# A nanobody interface with a Chlamydiota BFN domain

## The starting design

The starting design was a 119-residue nanobody, modelled with all three CDR loops against a BFN domain-containing protein from Chlamydiota. None of these binders was made or assayed, so every structure and binding effect is a prediction.

Target sequence: MQSELIQLNFDKIMQTRSYTVVILGTAEKRFAVYTDPQIGKTLQMFLTEAERLRPLTHDLIDKIFNGLDISVKQVVINDVQDTIYFARLFLEQNIGEMKHILEIDARPSDCLTLALMNNAPVYCTKEVLEKTIAVEE

Starting nanobody: QVQLVESGGGLVQAGGSLRLSCAASGYTFSLKSMGWYRQAPGKERELVAGIETFSGSTYYADSVKGRFTISRDNAKNTVYLQMNSLKPEDTAVYYCAATRILSKEPAYWGQGTQVTVSS

Predicted starting complex, target first:
């Protein structure tokens, strides 16, 4: 199994009443990740860094991370099965001189949101990129 | 959270060429485009050229079309501006700029590099 990581960029987000489509990729190949509209709206708010009237769930998570000295290190989209993408959220917690690394299986949309909030890089594996269906401009 | 570092400016004779470089570092995940603006003394900063991250579409101010070429090295997150057939009117401070997804205006700016074209 090859574990080469390919760094992704965010291309665009498109919202409909039924779905949100997030386009990610490299200059050479882009692919779509589908998520529900509510999560899409949350992602869009973080993409624009809009001032929010009320803290959202991801704001709460970020405050808990900060309170426990947890940083978001990276996101890896590491699998796709039957059009469903899987992501791993990589966290680091400092407890004294010890660093504790945690990898959490999570939805791509939540991982992307936390990555944006924390300026964390987003990757996919080479295998995932090869399995995706390329999106035309 | 994005730092832009320009290089390549300087003094050049009219008709000459310069190549500007702009390296982006930091959090580039949500950048839509990068480009160059310039500001001459007493004038407003104006768009010179830009390039979109994914499409590779380029755009140019009318005053530089045919003389300037913007390009991008995606592996290095670096954008280049090849400036040919330079005129004294091109004298300005050139700023690298980057624009976020869903934004109309640049969010990040370099410190600028002076380009001076003597006749």
């Amino acid at each position: 199994m090859q574990s080469e990581l390919i760094q992704l960029n965010f291309d665009k987000i498109m919202q409909t009443r039924s779905y949100t489509v997030v386009i990610l990729g490299t200059a050479e190949k882009r692919f779509a990740v589908y998520t529900d509209p509510q999560i899409g709206k949350t992602l869009q708010m973080f993409l624009t860094e809009a001032e929010r009237l009320r803290p959202l769930t991801h704001d709460l998570i970020d405050k808990i991370f900060n309170g426990l000295d947890i940083s978001v290190k990276q996101v890896v989209i590491n699998d796709v099965q039957d059009t469903i993408y899987f992501a791993r959220l990589f966290l680091e917690q400092n407890i004294g001189e010890m660093k504790h690394i945690l990898e959490i299986d999570a939805r791509p949309s939540d991982c992307l949101t936390l990555a944006l909030m924390n300026n964390a890089p987003v990757y996919c594996t080479k295998e995932v990129l090869e399995k995706t269906i390329a999106v035309e401009e | 959270q994005v730092q832009l570092v320009e290089s390549g400016g300087g003094l050049v004779q009219a008709g000459g060429s310069l190549r500007l470089s702009c390296a982006a570092s930091g959090y580039t995940f949500s950048l839509k485009s990068m480009g160059w603006y310039r500001q001459a003394p007493g004038k407003e900063r104006e768009l010179v050229a830009g390039i979109e991250t994914f499409s590779g579409s380029t755009y140019y101010a009318d005053s530089v079309k045919g003389r300037f070429t913007i390009s991008r090295d995606n592996a290095k997150n670096t954008v280049y501006l090849q400036m040919n057939s330079l005129k004294p009117e091109d004298t300005a401070v050139y700023y690298c700029a980057a624009t976020r997804i869903l934004s109309k205006e640049p969010a990040y700016w370099g410190q600028g590099t002076q380009v001076t074209v003597s006749s």

Numbering runs sequentially along each chain, without an antibody scheme. In CDR1, Phe29 sat among the target's hydrophobic Leu8, Phe10, Leu24, Leu116 and Val122, while the loop's backbone hydrogen-bonded to target Asn9 and Phe10. CDR2 placed Phe54 beside target Asp11 and Thr26. In CDR3, Ile101 and Leu102 leaned on target Phe10 and Leu47 respectively, and Arg100 formed a salt bridge with target Glu49.

Each mutant was built from, and compared with, the best design at that point, called the parent sequence.

## CDR2 and the flanking contacts

S55D replaced a CDR2 serine that only grazed target Glu137. Applied to the parent sequence, it was predicted to disfavor binding. No reliable pose emerged, although repulsion between the new aspartate and that glutamate is a possible cause.

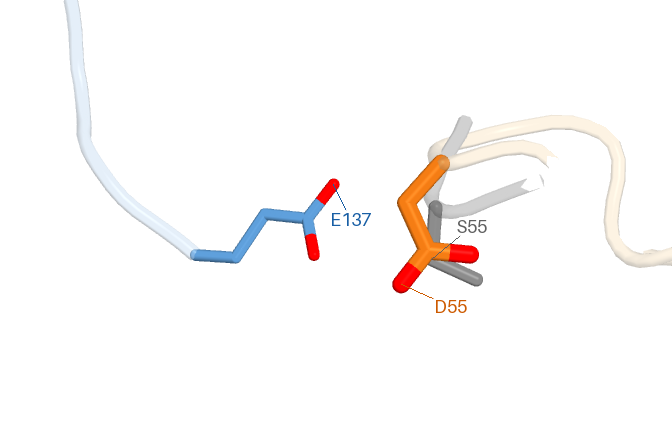
S55D laid onto the parent's pose near target Glu137, with the old side chain gray, the new one orange and the target blue. Here and below, any dashes link polar atoms that lie close in one sampled model; the description keeps to bonds found in a majority of the models.

Y27S and I101L were made together. Tyr27 had rested on target Leu116, Asn119 and Ala120 and hydrogen-bonded to the target backbone at Ala115 and Ala120; Ile101 had touched target Phe10 and Asp11. Modelled with the target, this mutant was seemingly a weaker binder. Its placement was uncertain. Losing the tyrosine ring may have cost packing, but the mutations were not separated.

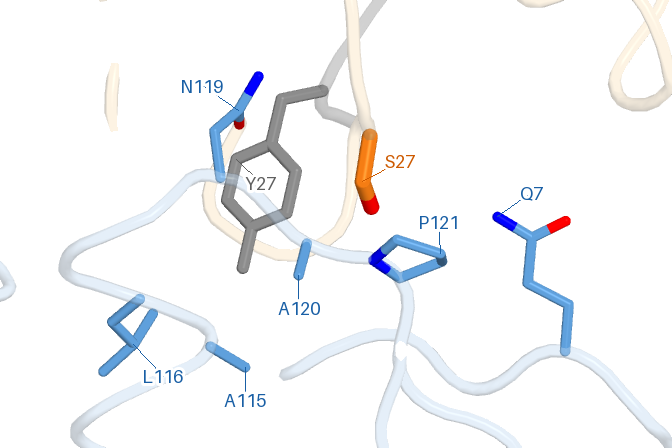
Y27S beside target Ala115, Leu116, Asn119 and Ala120.

F54M came with I101V. Phe54 had lain across target Asn9, Phe10, Asp11, Gly25, Thr26 and Arg30, sharing target Phe10 and Asp11 with Ile101. The computed effect on binding was an improvement, and both mutations were carried forward. Met54 kept target Asp11, Gly25, Thr26 and Arg30, while Val101 touched only target Phe10. A flexible methionine and a smaller valine may have eased crowding, though neither can be credited alone.

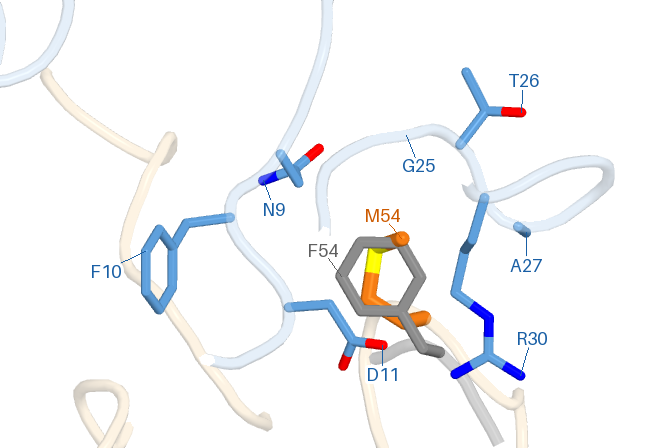
F54M with target Asp11, Gly25, Thr26 and Arg30.

## The hydrophobic pocket and the Leu47 helix of the target

F29Y added a hydroxyl to the ring lodged in the target's hydrophobic pocket, and S30G removed a side chain that brushed target Phe10, Leu47 and Leu116. The modelled interface was plausibly far less stable, and it had no dependable pose. Burying a hydroxyl among nonpolar groups is costly and glycine can loosen a loop, so either could have contributed.

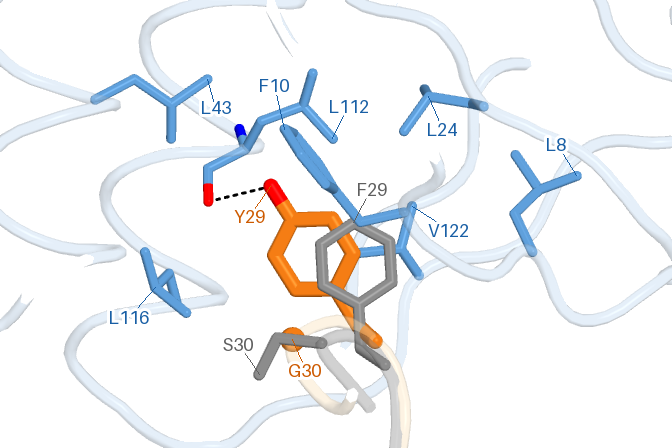
F29Y and S30G amid target Leu8, Phe10, Leu24, Leu116 and Val122.

L102F enlarged a CDR3 residue that now contacted target Ile13, Leu47 and Thr48. Predicted affinity was neither appreciably gained nor lost, and the parent sequence stayed. Phe102 met target Phe10, Leu47 and Thr48. Elsewhere, Thr28 gained a hydrogen bond to target Gln7, Phe29 reached target Leu112 and Thr53 met target Asn9, but Tyr27 lost its hydrogen bonds, as did the Phe29 backbone with target Asn9. These changes may have cancelled out.

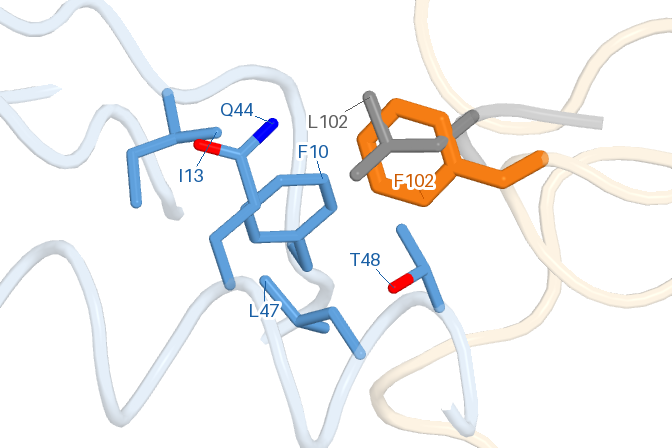
L102F with target Phe10, Ile13, Leu47 and Thr48.

L102F was then combined with S30V, at the serine skimming target Phe10, Leu47 and Leu116. This mutant was expected to gain affinity, and it became the parent sequence. Phe102 covered target Phe10, Ile13, Leu47 and Thr48, although the same CDR1 hydrogen bonds were lost. Since L102F alone was neutral, Val30 appeared to matter, at least in this pairing. Its faint contacts with target Leu47 and Leu116 do not explain why; its branched side chain might have steadied the loop.

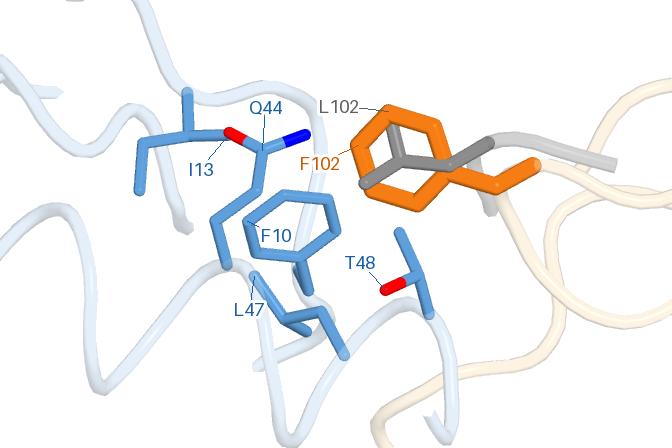
L102F in the double mutant, with target Phe10, Ile13, Leu47 and Thr48.

## The CDR3 salt bridge and the CDR1 edge

R100E and V101M altered adjacent residues. Arg100 had paired with target Glu49 and hydrogen-bonded to the target backbone at Phe46 and Leu47, while Val101 lay on target Phe10. Together the mutations were predicted to disfavor binding strongly. The binder could not be placed reliably. Setting one glutamate opposite another probably hurt, and the longer methionine may have added crowding.

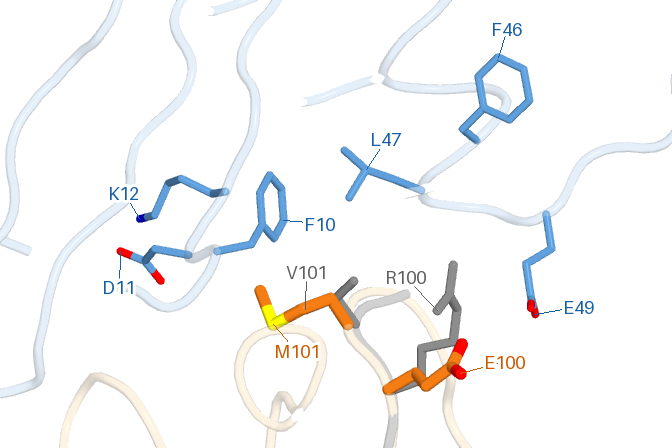
R100E and V101M laid onto the parent's pose by target Phe10, Phe46, Leu47 and Glu49.

F29I and R100L put aliphatic residues in place of the pocket's phenylalanine and the arginine paired with target Glu49. In the model, this was seemingly a much weaker binder, with no convincing pose. Isoleucine may have underfilled the pocket, and leucine offers neither a charge nor side-chain hydrogen bonds.

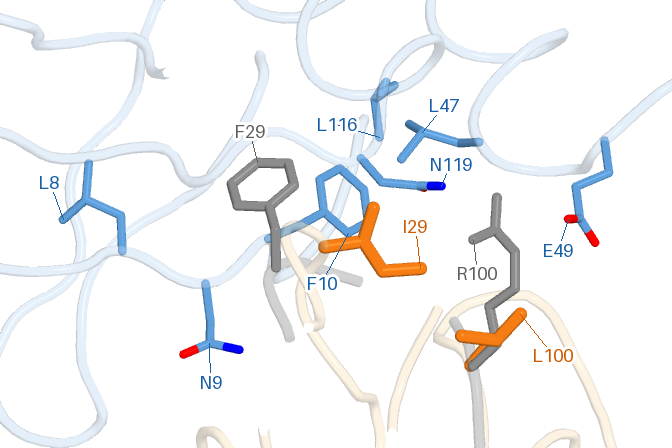
F29I and R100L laid onto the parent's pose by target Leu8, Phe10, Glu49 and Leu116.

T28I changed a CDR1 residue whose only contact was a backbone hydrogen bond to target Asn9. Judged against the parent sequence, the predicted effect was an improvement, and the mutation was kept. Ile28 retained that bond and settled against target Gln7. The Gly26 backbone also bonded to target Gln7, and Phe29 reached target Leu24 and Leu112, while Met54 left target Gly25 and Phe102 left target Ile13. The larger nonpolar side chain probably seated CDR1 more snugly along the target's strand.

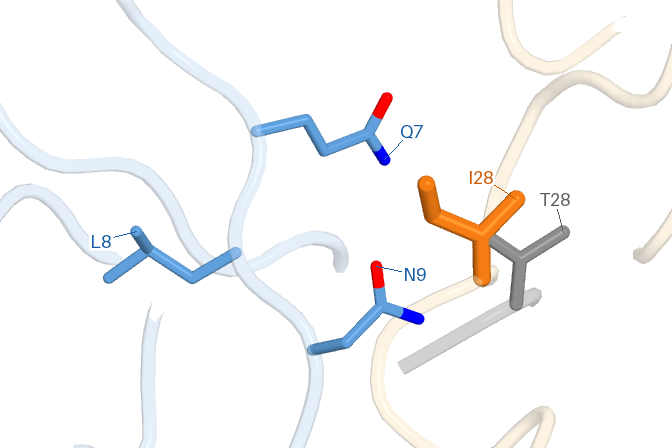
T28I alongside target Gln7, Leu8 and Asn9.

R100W exchanged the arginine that engaged target Phe46, Leu47 and Glu49 for tryptophan. The computed interface was plausibly much less stable. No trustworthy pose was found, but this single mutation suggested that aromatic bulk could not replace arginine's charge and hydrogen bonds.

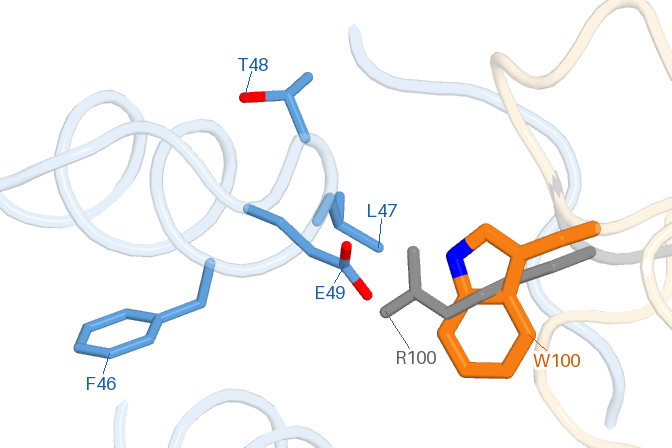
R100W near target Phe46, Leu47, Thr48 and Glu49.

G26S and F29N changed the glycine bonded to target Gln7 and the ring in the hydrophobic pocket. As a result, much predicted affinity was lost, and the binding mode was unresolved. A small polar amide is likely a poor partner for the pocket's leucines, while serine may have restricted the loop's backbone.

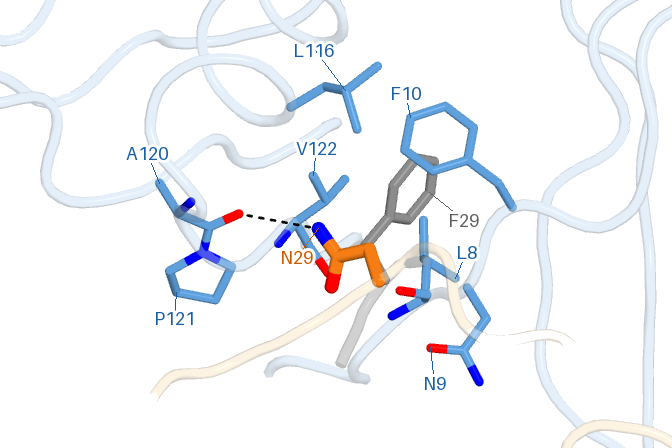
F29N with target Leu8, Phe10, Leu116 and Val122.

F29T and R100Q again replaced both the pocket ring and the partner of target Glu49. The mutant was expected to lose a great deal of affinity, and its position remained unclear. Threonine probably left the pocket partly empty, and glutamine, though able to donate hydrogen bonds, lacks arginine's reach and charge.

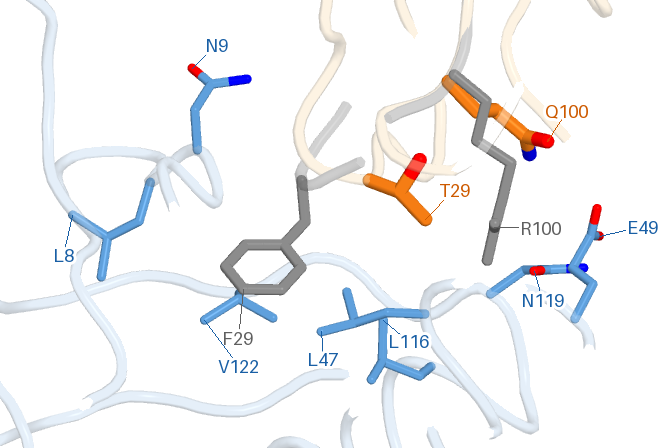
F29T and R100Q laid onto the parent's pose by target Leu8, Leu47, Glu49 and Leu116.

## The CDR2 and CDR3 contacts

M54F and F102L restored two starting residues. Met54 had touched target Asn9, Asp11, Thr26 and Arg30, bonding to the last through its own backbone; Phe102 had covered target Phe10, Leu47 and Thr48. Applied to the parent sequence, the pair heavily disfavored modelled binding. Phe54 spread more widely but lacked that hydrogen bond, and Leu102 kept only target Leu47. Arg100 also lost its bond to target Phe46 and its packing against target Glu49. A looser CDR3 may be part of the reason, though neither reversal was isolated.

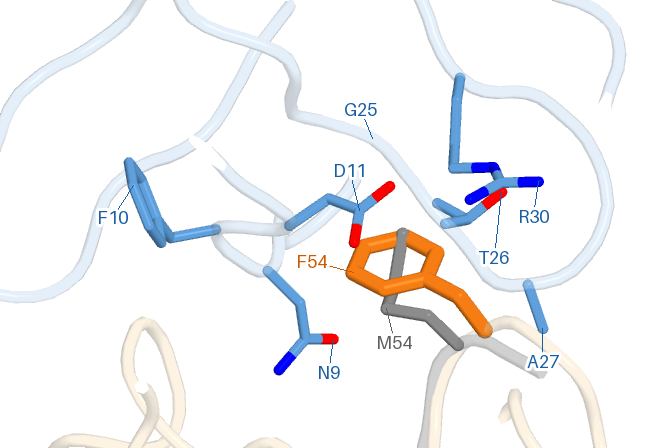
M54F against target Asn9, Phe10, Asp11, Thr26 and Arg30.

T53P and F102W altered a threonine resting on target Asn9 and the ring over target Phe10, Leu47 and Thr48. The modelled mutant seemed a far weaker binder and had no well-defined pose. Proline may have distorted CDR2, or tryptophan may have been too large for its site.

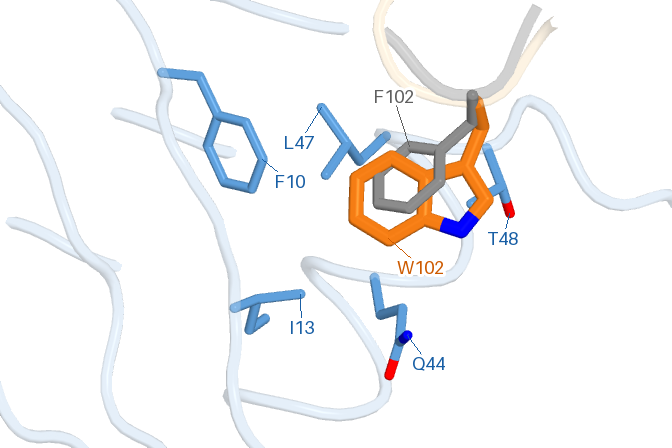
F102W with target Phe10, Ile13, Leu47 and Thr48.

R100H shortened the side chain that reached target Glu49 and the nearby backbone. The effect on computed binding was a large reduction. His100 merely brushed target Leu47, with the salt bridge and hydrogen bonds gone. Gly26 and Met54 also lost their hydrogen bonds, although Tyr27 regained one to target Ala115. Histidine, short and mostly uncharged, probably could not secure the end of the target helix.

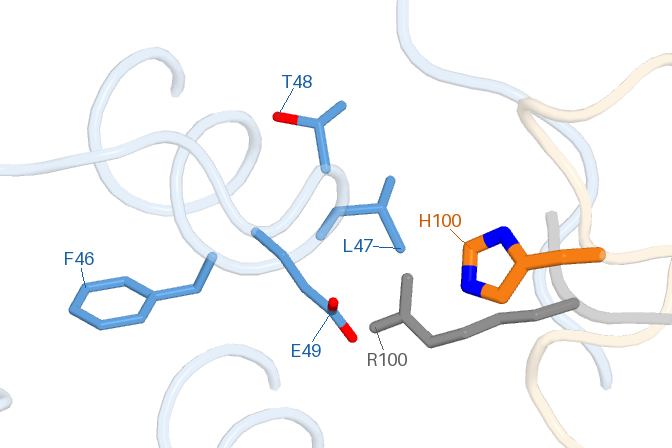
R100H beside target Phe46, Leu47 and Glu49.

## CDR1 and the surface around target Phe10

G26P and V101F replaced the glycine bonded to target Gln7 and the valine on target Phe10. The predicted interface was plausibly far less stable. The binder shifted: Pro26 made no lasting contact, Ile28 left target Gln7, and Tyr27 left target Asn119 and Ala120. Phe101 and Val30 both touched target Phe10. Proline's rigid backbone or the added bulk in CDR3 could have displaced CDR1.

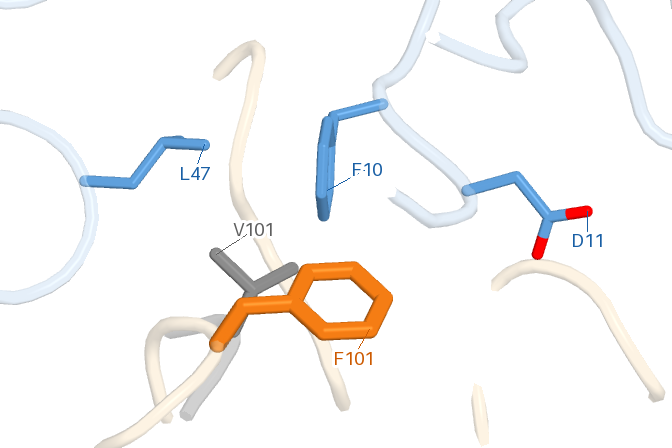
V101F with target Phe10, Asp11 and Leu47.

G26L and I28Y enlarged both residues that contacted target Gln7. Predicted affinity fell sharply as a result, and no credible pose was obtained. The strand edge may have lacked room for these side chains, or the loop may have needed glycine's flexibility.

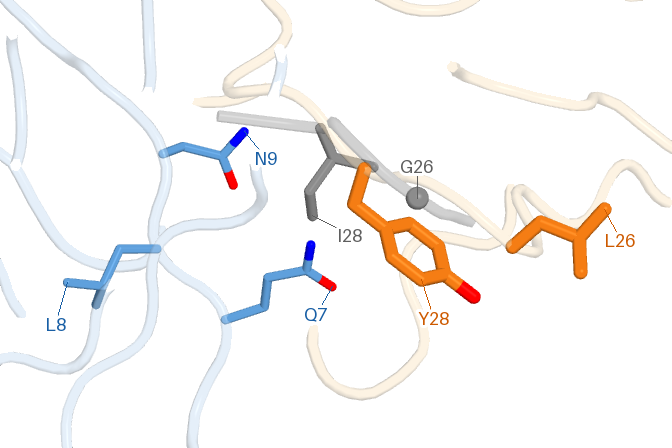
G26L and I28Y laid onto the parent's pose along target Gln7, Leu8 and Asn9.

Y27I and F29L removed two aromatic rings, one lying on target Leu116, Asn119 and Ala120 and the other filling the pocket. This mutant was expected to lose much of its affinity, and its pose was indeterminate. Both replacements were hydrophobic, which suggests that size and shape mattered at one or both sites.

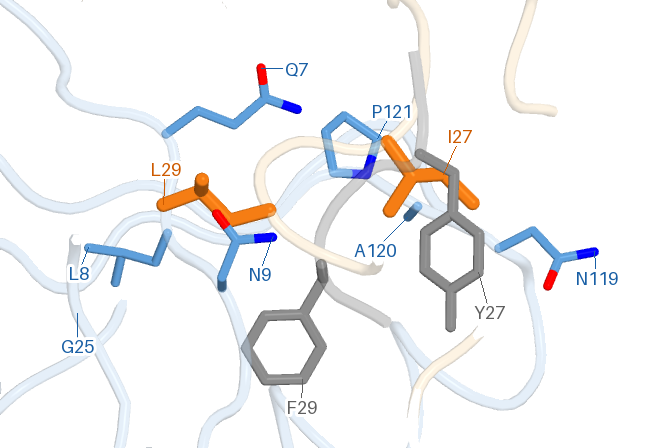
Y27I and F29L laid onto the parent's pose near target Leu8, Asn9, Asn119 and Ala120.

## The whole interface

The best design carried T28I, S30V, F54M, I101V and L102F. It was predicted to bind far better than the starting design, with moderate confidence in the modelled interface. Its supporting contacts included hydrogen bonds from the Leu31 backbone to target Asn9 and from framework Asn74 to target Glu28.

Final nanobody: QVQLVESGGGLVQAGGSLRLSCAASGYIFVLKSMGWYRQAPGKERELVAGIETMSGSTYYADSVKGRFTISRDNAKNTVYLQMNSLKPEDTAVYYCAATRVFSKEPAYWGQGTQVTVSS

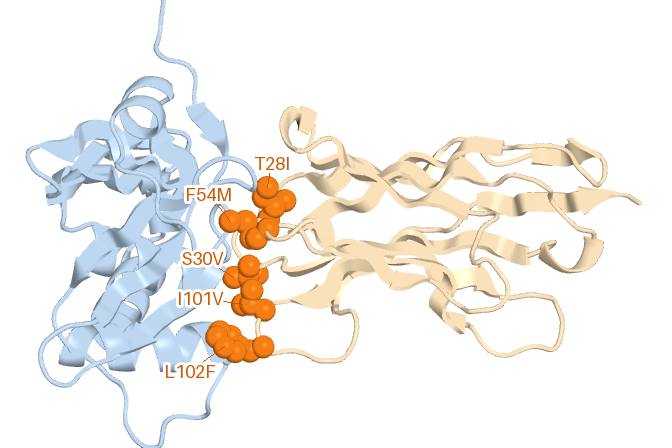
The final complex, with the target pale blue, the binder pale orange and side chains that differ from the start as orange spheres.

## What the target wants from a binder

The predictions favored two anchors on the binder. One was Phe29 in the hydrophobic pocket, although every replacement there came with a second mutation. The other was Arg100, long and positively charged, reaching both target Glu49 and the backbone at the helix end; single mutants supported its role directly.

Around these, the models favored a CDR1 lying close along target Gln7 to Phe10, with glycine at 26, tyrosine at 27, isoleucine at 28 and valine at 30. They also favored, in combination, a flexible methionine at 54, a compact valine at 101 and phenylalanine at 102.

The predictions argued most clearly against giving up the arginine at 100. On the evidence of double mutants, they also discouraged polar or smaller residues at 29, replacing Gly26, and extra bulk at 101 or beyond phenylalanine at 102. Aspartate at 55, near target Glu137, was disfavored on its own.